# Reshaping a helical minibinder for a Natrialba BFN domain

The target, a BFN domain-containing protein from Natrialba: MQASIDAVRVAGTPQGPVPVVVLEIDGKNDVVPIFIGFNEASSIARGLEAEDIGRPLTHDLLLDVMEELGSRIDRVVVSEIENREDGQGGTYIADLHVATPRGETVIDARPSDSLALAARTNASIEVSEAVFEDSRDDSEKFEELEDIRNVSGEL

The starting design, a 79-residue minibinder: SRLSALMRLMLAMFKIMIRPYREGAEENPAFRERLRELYQQALELYEEYEGLDEEEYRRFRADLQSFIDWAERAMEELQ

Computed backbone of the complex, before any changes:
């Protein structure tokens, strides 16, 4: 299923506030929220900014190295791996589809890293049907949350 | 303003994440571990920008210090 990054927001959970990257799914009203850490959220949001002034992050360095080696990320696929003994759900992974001078390759990555890279590139984002059905939620819950890009930067 | 986009975004996210704790959320035991994590994040941010003299960096560190001091007292009262 084709997707795009809507925003990085902060959502309430039973254990307190947690950053969340919100994926919009093409042709669907529901969103896929992915709960992530502070540093991962910061990198994704920085990747979404049109203007970026400052030191390169690891994700920026990685893309610079890939470009120097004649490579690019074509698409990111967020999927679920079954890894429970009882056959219930699993951990989310991402597949980075990379075009290289030697052909295409697929690299296993964390969803947070893959989305940080996708935010910086023209790479397409896909979510498996299984991840959508497992993680879809009401878009209205997230629309009321602040996009961290739109909050005043002064504390 | 010469603040990097990253610093601005980290401040914004931190500002949103600490709001419940300014209203007493640490009284809920389920929220306490997140407070400890936010405290550690504030220490790391403070150290990363230590020694930078521009007004924006000084303001950033002053705001972090205010939260750090509050969080230390709050966590001591919970023990």
């Amino acid at each position: 299923m084709q997707a795009s990054i809507d925003a990085v927001r902060v959502a309430g959970t039973p254990q307190g506030p947690v950053p969340v990257v919100v994926l919009e799914i093409d042709g669907k009203n529901d969103v896929v929220p992915i709960f992530i850490g502070f540093n991962e959220a910061s990198s994704i949001a920085r990747g979404l900014e049109a203007e970026d002034i400052g030191r390169p992050l690891t994700h920026d360095l990685l893309l610079d190295v890939m470009e120097e080696l004649g490579s690019r990320i074509d698409r990111v696929v967020v999927s679920e791996i079954e890894n429970r003994e009882d056959g219930q759900g699993g951990t989310y992974i991402a597949d980075l589809h990379v075009a290289t001078p030697r052909g295409e390759t697929v690299i296993d990555a964390r969803p947070s890293d893959s989305l940080a890279l996708a935010a910086r590139t023209n790479a397409s984002i896909e979510v498996s049907e299984a991840v959508f059905e497992d993680s879809r939620d009401d878009s209205e819950k997230f629309e009321e949350l602040e996009d961290i890009r739109n909050v005043s930067g002064e504390l | 303003s010469r603040l990097s986009a990253l610093m601005r975004l980290m401040l914004a996210m931190f500002k949103i994440m600490i709001r419940p704790y300014r209203e007493g959320a640490e009284e809920n035991p389920a929220f306490r571990e997140r407070l400890r994590e936010l405290y550690q994040q504030a220490l790391e941010l403070y150290e990363e920008y230590e020694g930078l003299d521009e007004e924006e960096y000084r303001r950033f560190r002053a705001d972090l210090q205010s939260f750090i001091d509050w969080a230390e007292r709050a966590m001591e009262e919970l023990q």

The site ran from the target's helix bearing F38, S42 and E49, across strand residues V10, P17 and P19, to its tail, E146 through L155. The binder's first helix lay across this largely nonpolar surface, its second reached P17 and F38, and its third touched L155.

Every structure here, and every gain, loss or tie, came from calculation rather than measurement. Each design was built on and compared with the template, the best design up to that point.

## L3→M + M17→S

Predicted binding was unchanged, and the template stayed. The binder took a different pose, in which the previously idle position 3 met the target's G12 and G16. Binder M17 had covered target V10, P17 and P19, whereas serine only grazed F38 and S42. The new pose may have offset that loss.

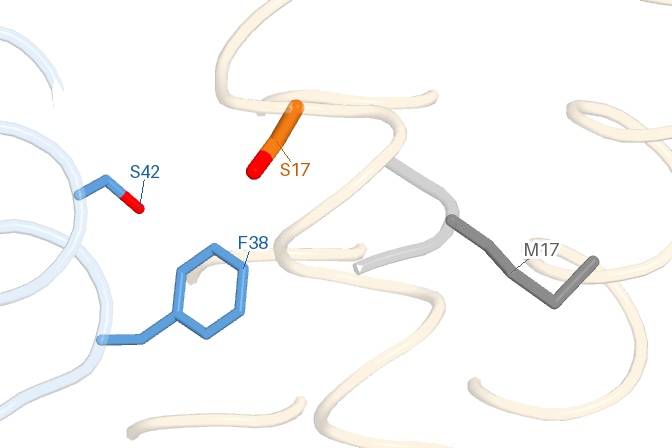
M17→S is shown by target F38 and S42 (blue), old side chain gray and new orange, with the old binder laid onto the new pose. These views use one predicted model apiece and draw its polar contacts as dashes; only those that persist from model to model count as bonds in the text.

## R19→L + R59→D

The predicted effect was neutral, so neither change was kept. In another altered pose, binder position 19 traded its salt bridge with target E146 for nonpolar contact with L155. Position 59 stayed clear of the target with either charge.

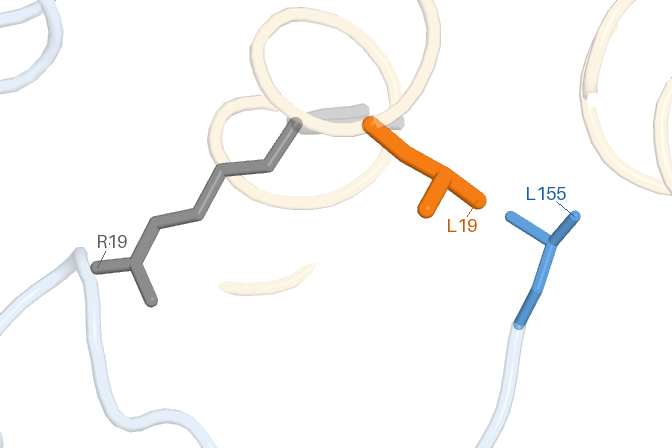
R19→L appears with target L155, the old binder laid onto the new pose.

## L6→S + L11→F + M17→A + F31→H

This design was inferior by the score. Binder S6 hydrogen-bonded to target S42, where leucine had rested against S42, R46 and L57. H31 bonded to the target backbone at T13 and G16, A17 retained only target P17, and F11 kept the leucine's partners. The pose shifted, pulling binder L9 off target A45, R46 and R149. The new hydrogen bonds apparently did not repay the lost packing.

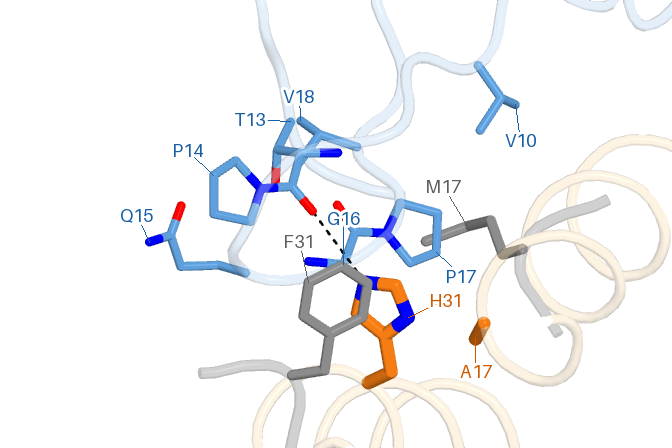
F31→H and M17→A are shown beside target V10 and T13 through V18.

## R19→K + P20→L

Predicted binding was improved, and this became the template. Binder P20 had only brushed target P17, but leucine lay against G12 and G16. Glycines leave their backbone exposed for a nonpolar side chain to cover, and removing a proline can regularize a helix. Either could have helped, although K19 arrived too, giving up the salt bridge to target E146.

The pose also shifted. Binder A5 gained target A45 and a backbone hydrogen bond to E51, while binder L6 moved onto F38.

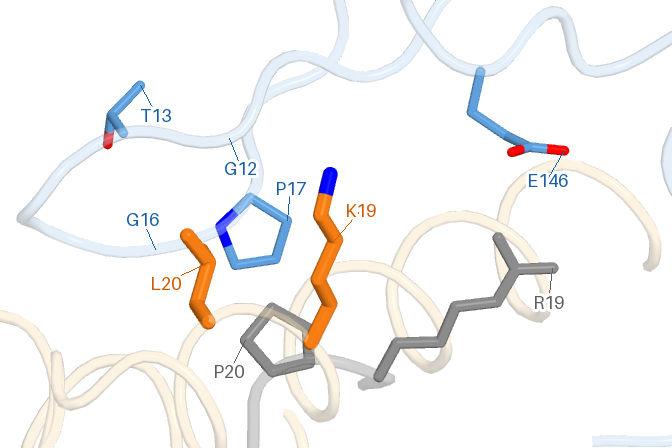
P20→L and R19→K appear with target G12, T13, G16, P17 and E146.

## L3→S + A25→M + F31→D + Q41→F

Predicted binding was sharply reduced, and the complex could not be placed reliably. Binder positions 3, 25 and 41 had been marginal, while F31 had covered target Q15 and G16. Putting a charge in place of that ring was a plausible cause, but there were no dependable contacts to check.

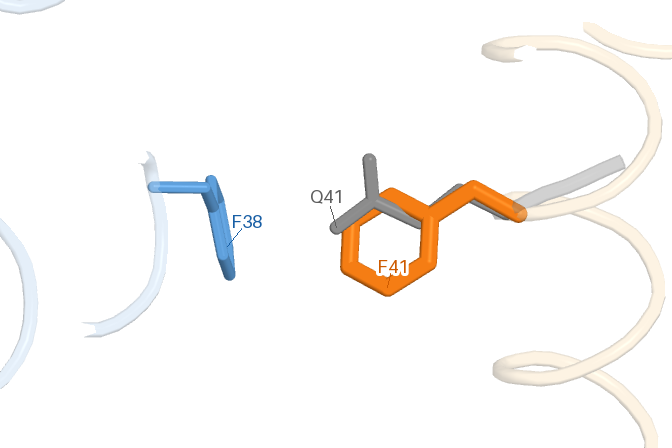
Q41→F is shown near target F38, with the variant laid onto the template's pose.

## L11→T + A12→V + M17→L + R34→Q

The predicted effect was negative. Binder L11 had spanned target V151, G153 and L155, and the shorter threonine reached only V151. V12 added target E146, I148 and V151 to its contact with V10, while L17 and Q34 preserved the links to target P17. Binder L9 lost target P19, and L20 lost G12. A weaker hold on the tail, or crowding at position 12, may have been responsible.

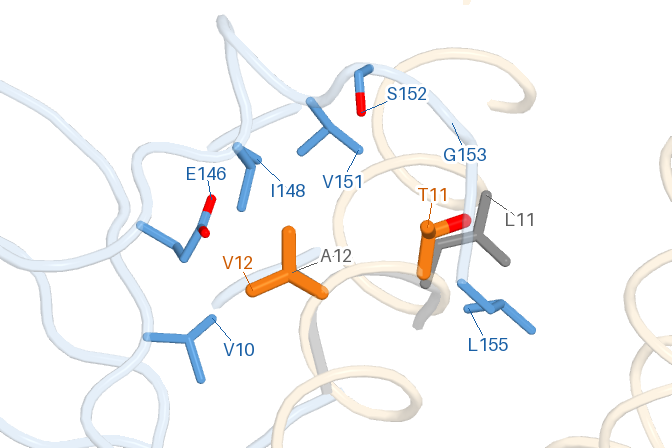
A12→V and L11→T appear with target V10 and tail residues including I148, V151 and L155.

## R8→K + F14→A + I16→M + M17→L

The score did not separate this design from the template, which stayed. Binder K8 preserved the salt bridge to target E49, though not arginine's hydrogen bond to the I148 backbone. A14 largely let go of target L155, M16 extended to target A11 and G12, and L17 remained on P17. Gains and losses seemed to cancel.

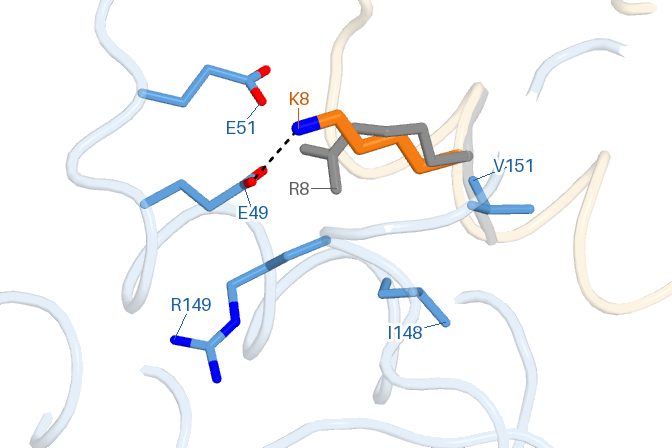
R8→K is shown with target E49, E51, I148, R149 and V151.

## I16→M + L20→F + R34→K + L38→Y

This combination was far inferior by the score. Binder M16 and F20 met the same target residues as their predecessors. K34 moved to target Q15, and Y38 took over the hydrogen bond to the P17 backbone. So little was lost that the contacts did not explain the drop, although the added rings may have fitted poorly.

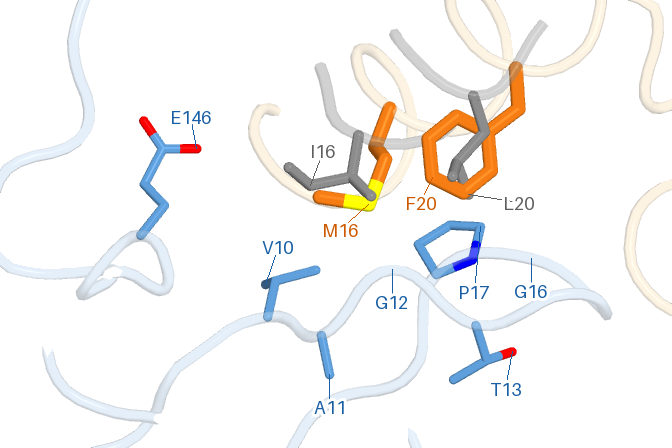
I16→M and L20→F appear beside target V10 through T13, G16, P17 and E146.

## A5→V + I16→T + M17→S + D63→G

The predicted effect was positive, and all four changes entered the template. Binder V5 kept alanine's contact with target A45 and its backbone bond to E51, and also leaned on S42, R46 and E51. The smaller T16 and S17 held their previous partners, while G63 mostly withdrew from the target's tail.

Binder M13 gained target F38 and L20 gained P17, though L9 lost P19 and R34 lost its hydrogen bond. Smaller side chains perhaps let the helix settle better, but no single change could be credited.

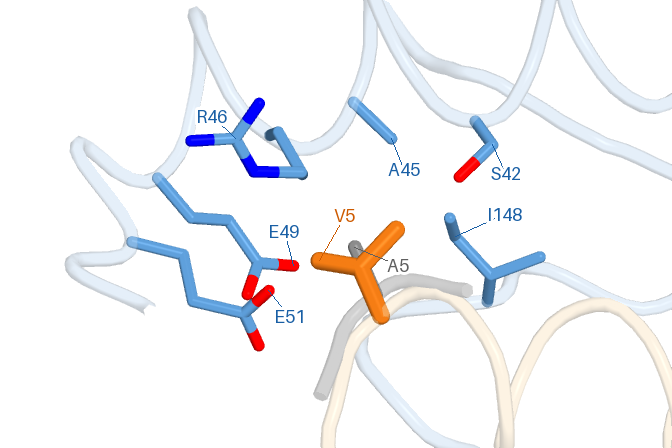
A5→V is shown with target S42, A45, R46, E49, E51 and I148.

## R2→M + L20→F + R34→E + L38→V

Predicted binding was greatly reduced. Binder M2 lost arginine's hydrogen bond to the target's R149 backbone, V38 no longer reached P17, and E34 settled on G16. F20 kept target G12 but exchanged G16 and P17 for T13 and P14, while binder L11 and F14 came off L155. Phenylalanine at 20 had again accompanied a large loss, suggesting it suited this turn poorly.

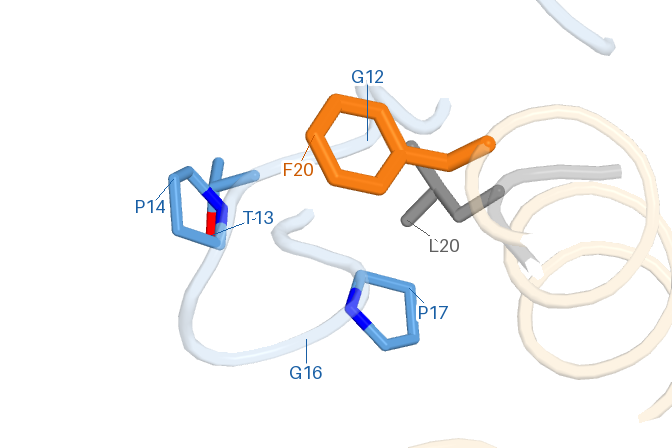
L20→F appears with target G12, T13, P14, G16 and P17.

## R8→N + F31→M

Here the predicted effect was strongly negative. Binder N8 retained the hydrogen bond to target I148 and the contact with V151, but lost the E49 salt bridge. The earlier, tolerated lysine had kept that bridge and lost that bond, pointing to charge as the more valuable feature. However, M31 also gave up target Q15, as did binder A30, so the blame remained shared.

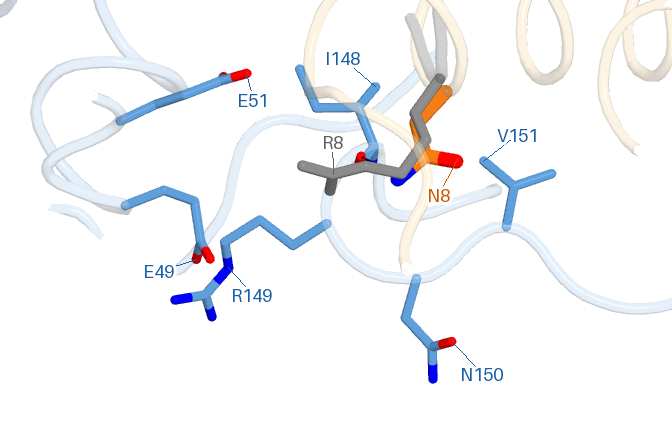
R8→N is shown with target E49, E51 and I148 through V151.

## T16→V + R34→W + R59→Y + F67→L

By the score, this design was much inferior. Binder V16 added target E146, W34 lay on P17, L67 met L155, and Y59 stayed peripheral. Elsewhere, binder L9 lost target I148, K15 lost E146 and L38 lost P17. The new nonpolar contacts may have come at the expense of better ones.

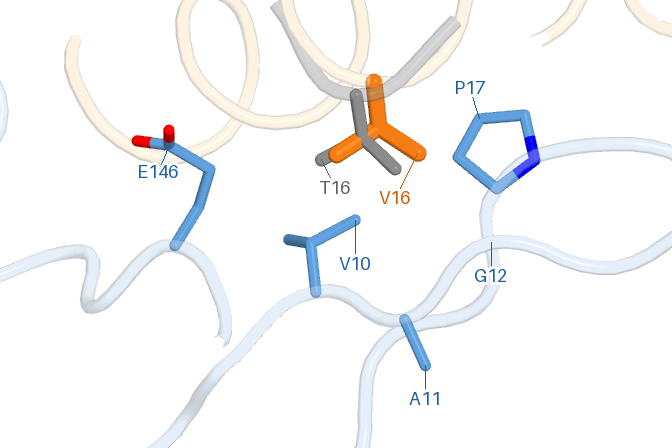
T16→V appears with target V10, A11, G12, P17 and E146.

## L3→M + R34→S

Predicted binding was essentially unchanged, and the template stood. Binder M3 made firmer contact with target S152, and S34 hydrogen-bonded to the Q15 backbone, which arginine had only skimmed. In exchange, binder L11 lost target L155 and F31 lost Q15. Arginine at 34 thus looked dispensable.

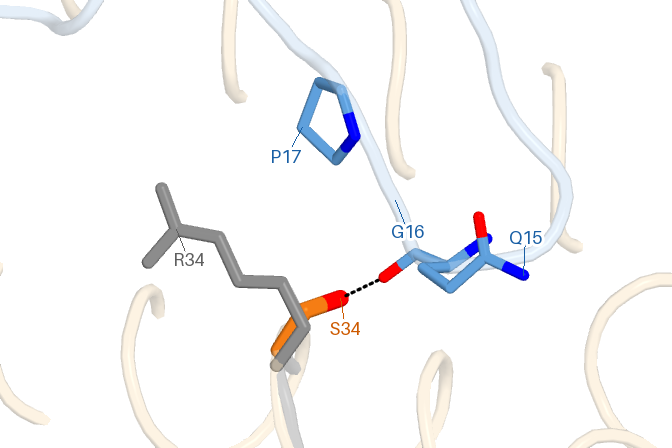
R34→S is shown beside target Q15, G16 and P17.

## L6→N + S66→K

This pair tied with the template and was not retained. Binder position 6 swapped packing against target F38 for a hydrogen bond to S42, and K66 touched L155 as serine had. Binder L9 regained target P19. Position 6 evidently could be polar, perhaps because a hydroxyl partner lay nearby.

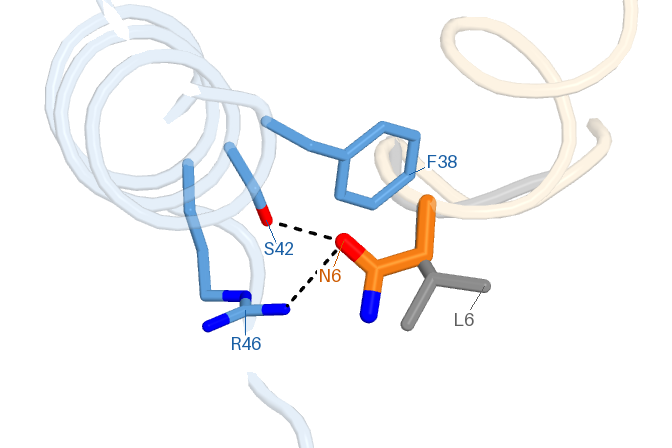
L6→N appears with target F38, S42 and R46.

## L9→I + A12→V + K19→I + R34→E

Predicted binding was severely reduced, with no trustworthy arrangement of the complex. Binder L9 had nestled among target F38, A41, S42 and I148, and A12 had faced V10, whereas positions 19 and 34 made only glancing contact. Isoleucine and valine branch close to the backbone and may have crowded the central positions, though that remained conjecture.

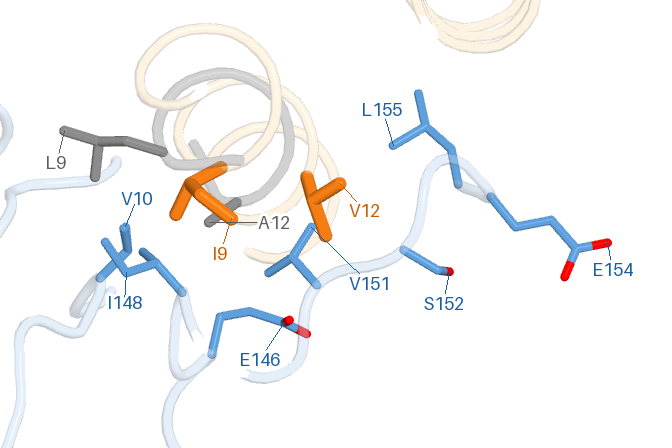
L9→I and A12→V are shown near target V10, I148, V151 and L155, with the variant laid onto the template's pose.

## L9→Y + L11→M + A30→T + G63→M

The design proved markedly inferior by the score. Binder Y9 kept target F38 and reached P19, but left A41, S42 and I148. Binder V5 also lost target A45 and E51, backbone bond included. Since M11, T30 and M63 altered their contacts little, the likeliest reading was that tyrosine fitted the leucine's pocket badly.

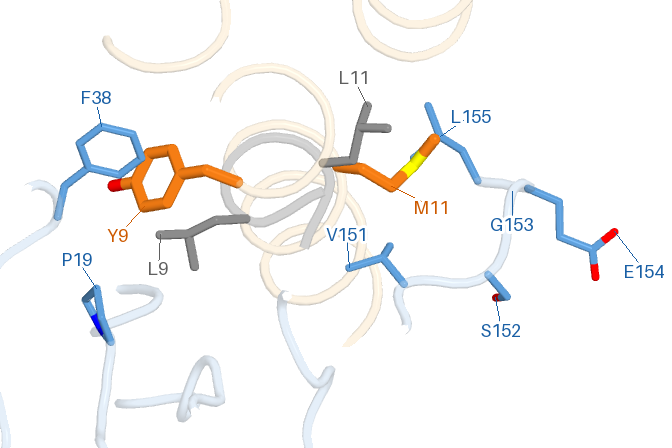
L9→Y and L11→M appear with target P19, F38 and V151 through L155.

## F14→Y + S17→L

There was no appreciable predicted effect, and the template stayed. Binder Y14 still rested on target L155, and L17 on P17. Both positions seemed able to accept extra size without profiting from it.

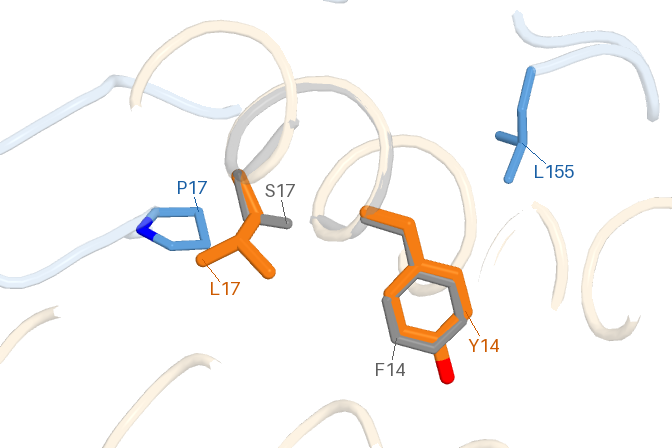
F14→Y and S17→L are shown with target L155 and P17.

## V5→A + L20→Q

Predicted binding was again about unchanged, so these changes were dropped. Binder A5 touched less of the target but kept A45, R46 and the backbone bond to E51. Q20 still covered target G12 and G16, trading P17 for a hydrogen bond to the T13 backbone. Neither valine at 5 nor a nonpolar residue at 20 therefore seemed essential.

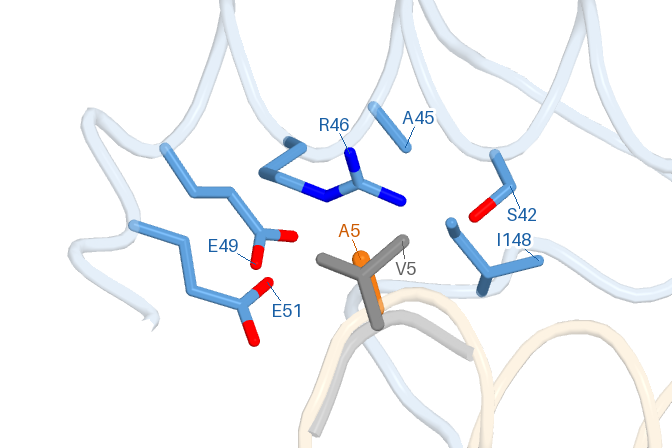
V5→A appears with target S42, A45, R46, E49, E51 and I148.

## What the target wanted from a binder

The best design overall carried A5→V + I16→T + M17→S + R19→K + P20→L + D63→G. It was far superior to the start by the score, and its interface was modelled with confidence.

Its sequence was: SRLSVLMRLMLAMFKTSIKLYREGAEENPAFRERLRELYQQALELYEEYEGLDEEEYRRFRAGLQSFIDWAERAMEELQ

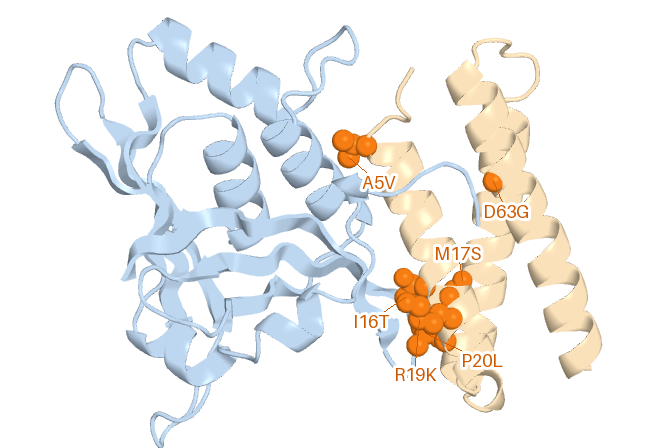
The final complex is shown with the target pale blue, the binder pale orange and the changed side chains as orange spheres.

The predictions favored a nonpolar center on the binder's first helix: L9 between target F38 and I148, M10 and M13 against F38, a small A12 facing V10, and L11 along the tail. Positions 10 and 13 were never varied, so their case rested on contacts alone.

Around that center, the favored binder had a positive charge at 8 for target E49, a small residue at 5 with its backbone bonded to E51, leucine or glutamine at 20 over G12 and G16, and phenylalanine at 31 beside Q15 and G16. Binder positions 3, 6, 14 and 17 appeared more forgiving.

The predictions argued against replacing the binder's L9, L11 or F31, removing the charge at 8, placing valine at 12, or putting phenylalanine at 20. Each of these came with other changes, so the warnings were inferences. Extra hydrogen bonds or bulk brought no dependable predicted gain, and what appeared to matter most was keeping the central helix well seated.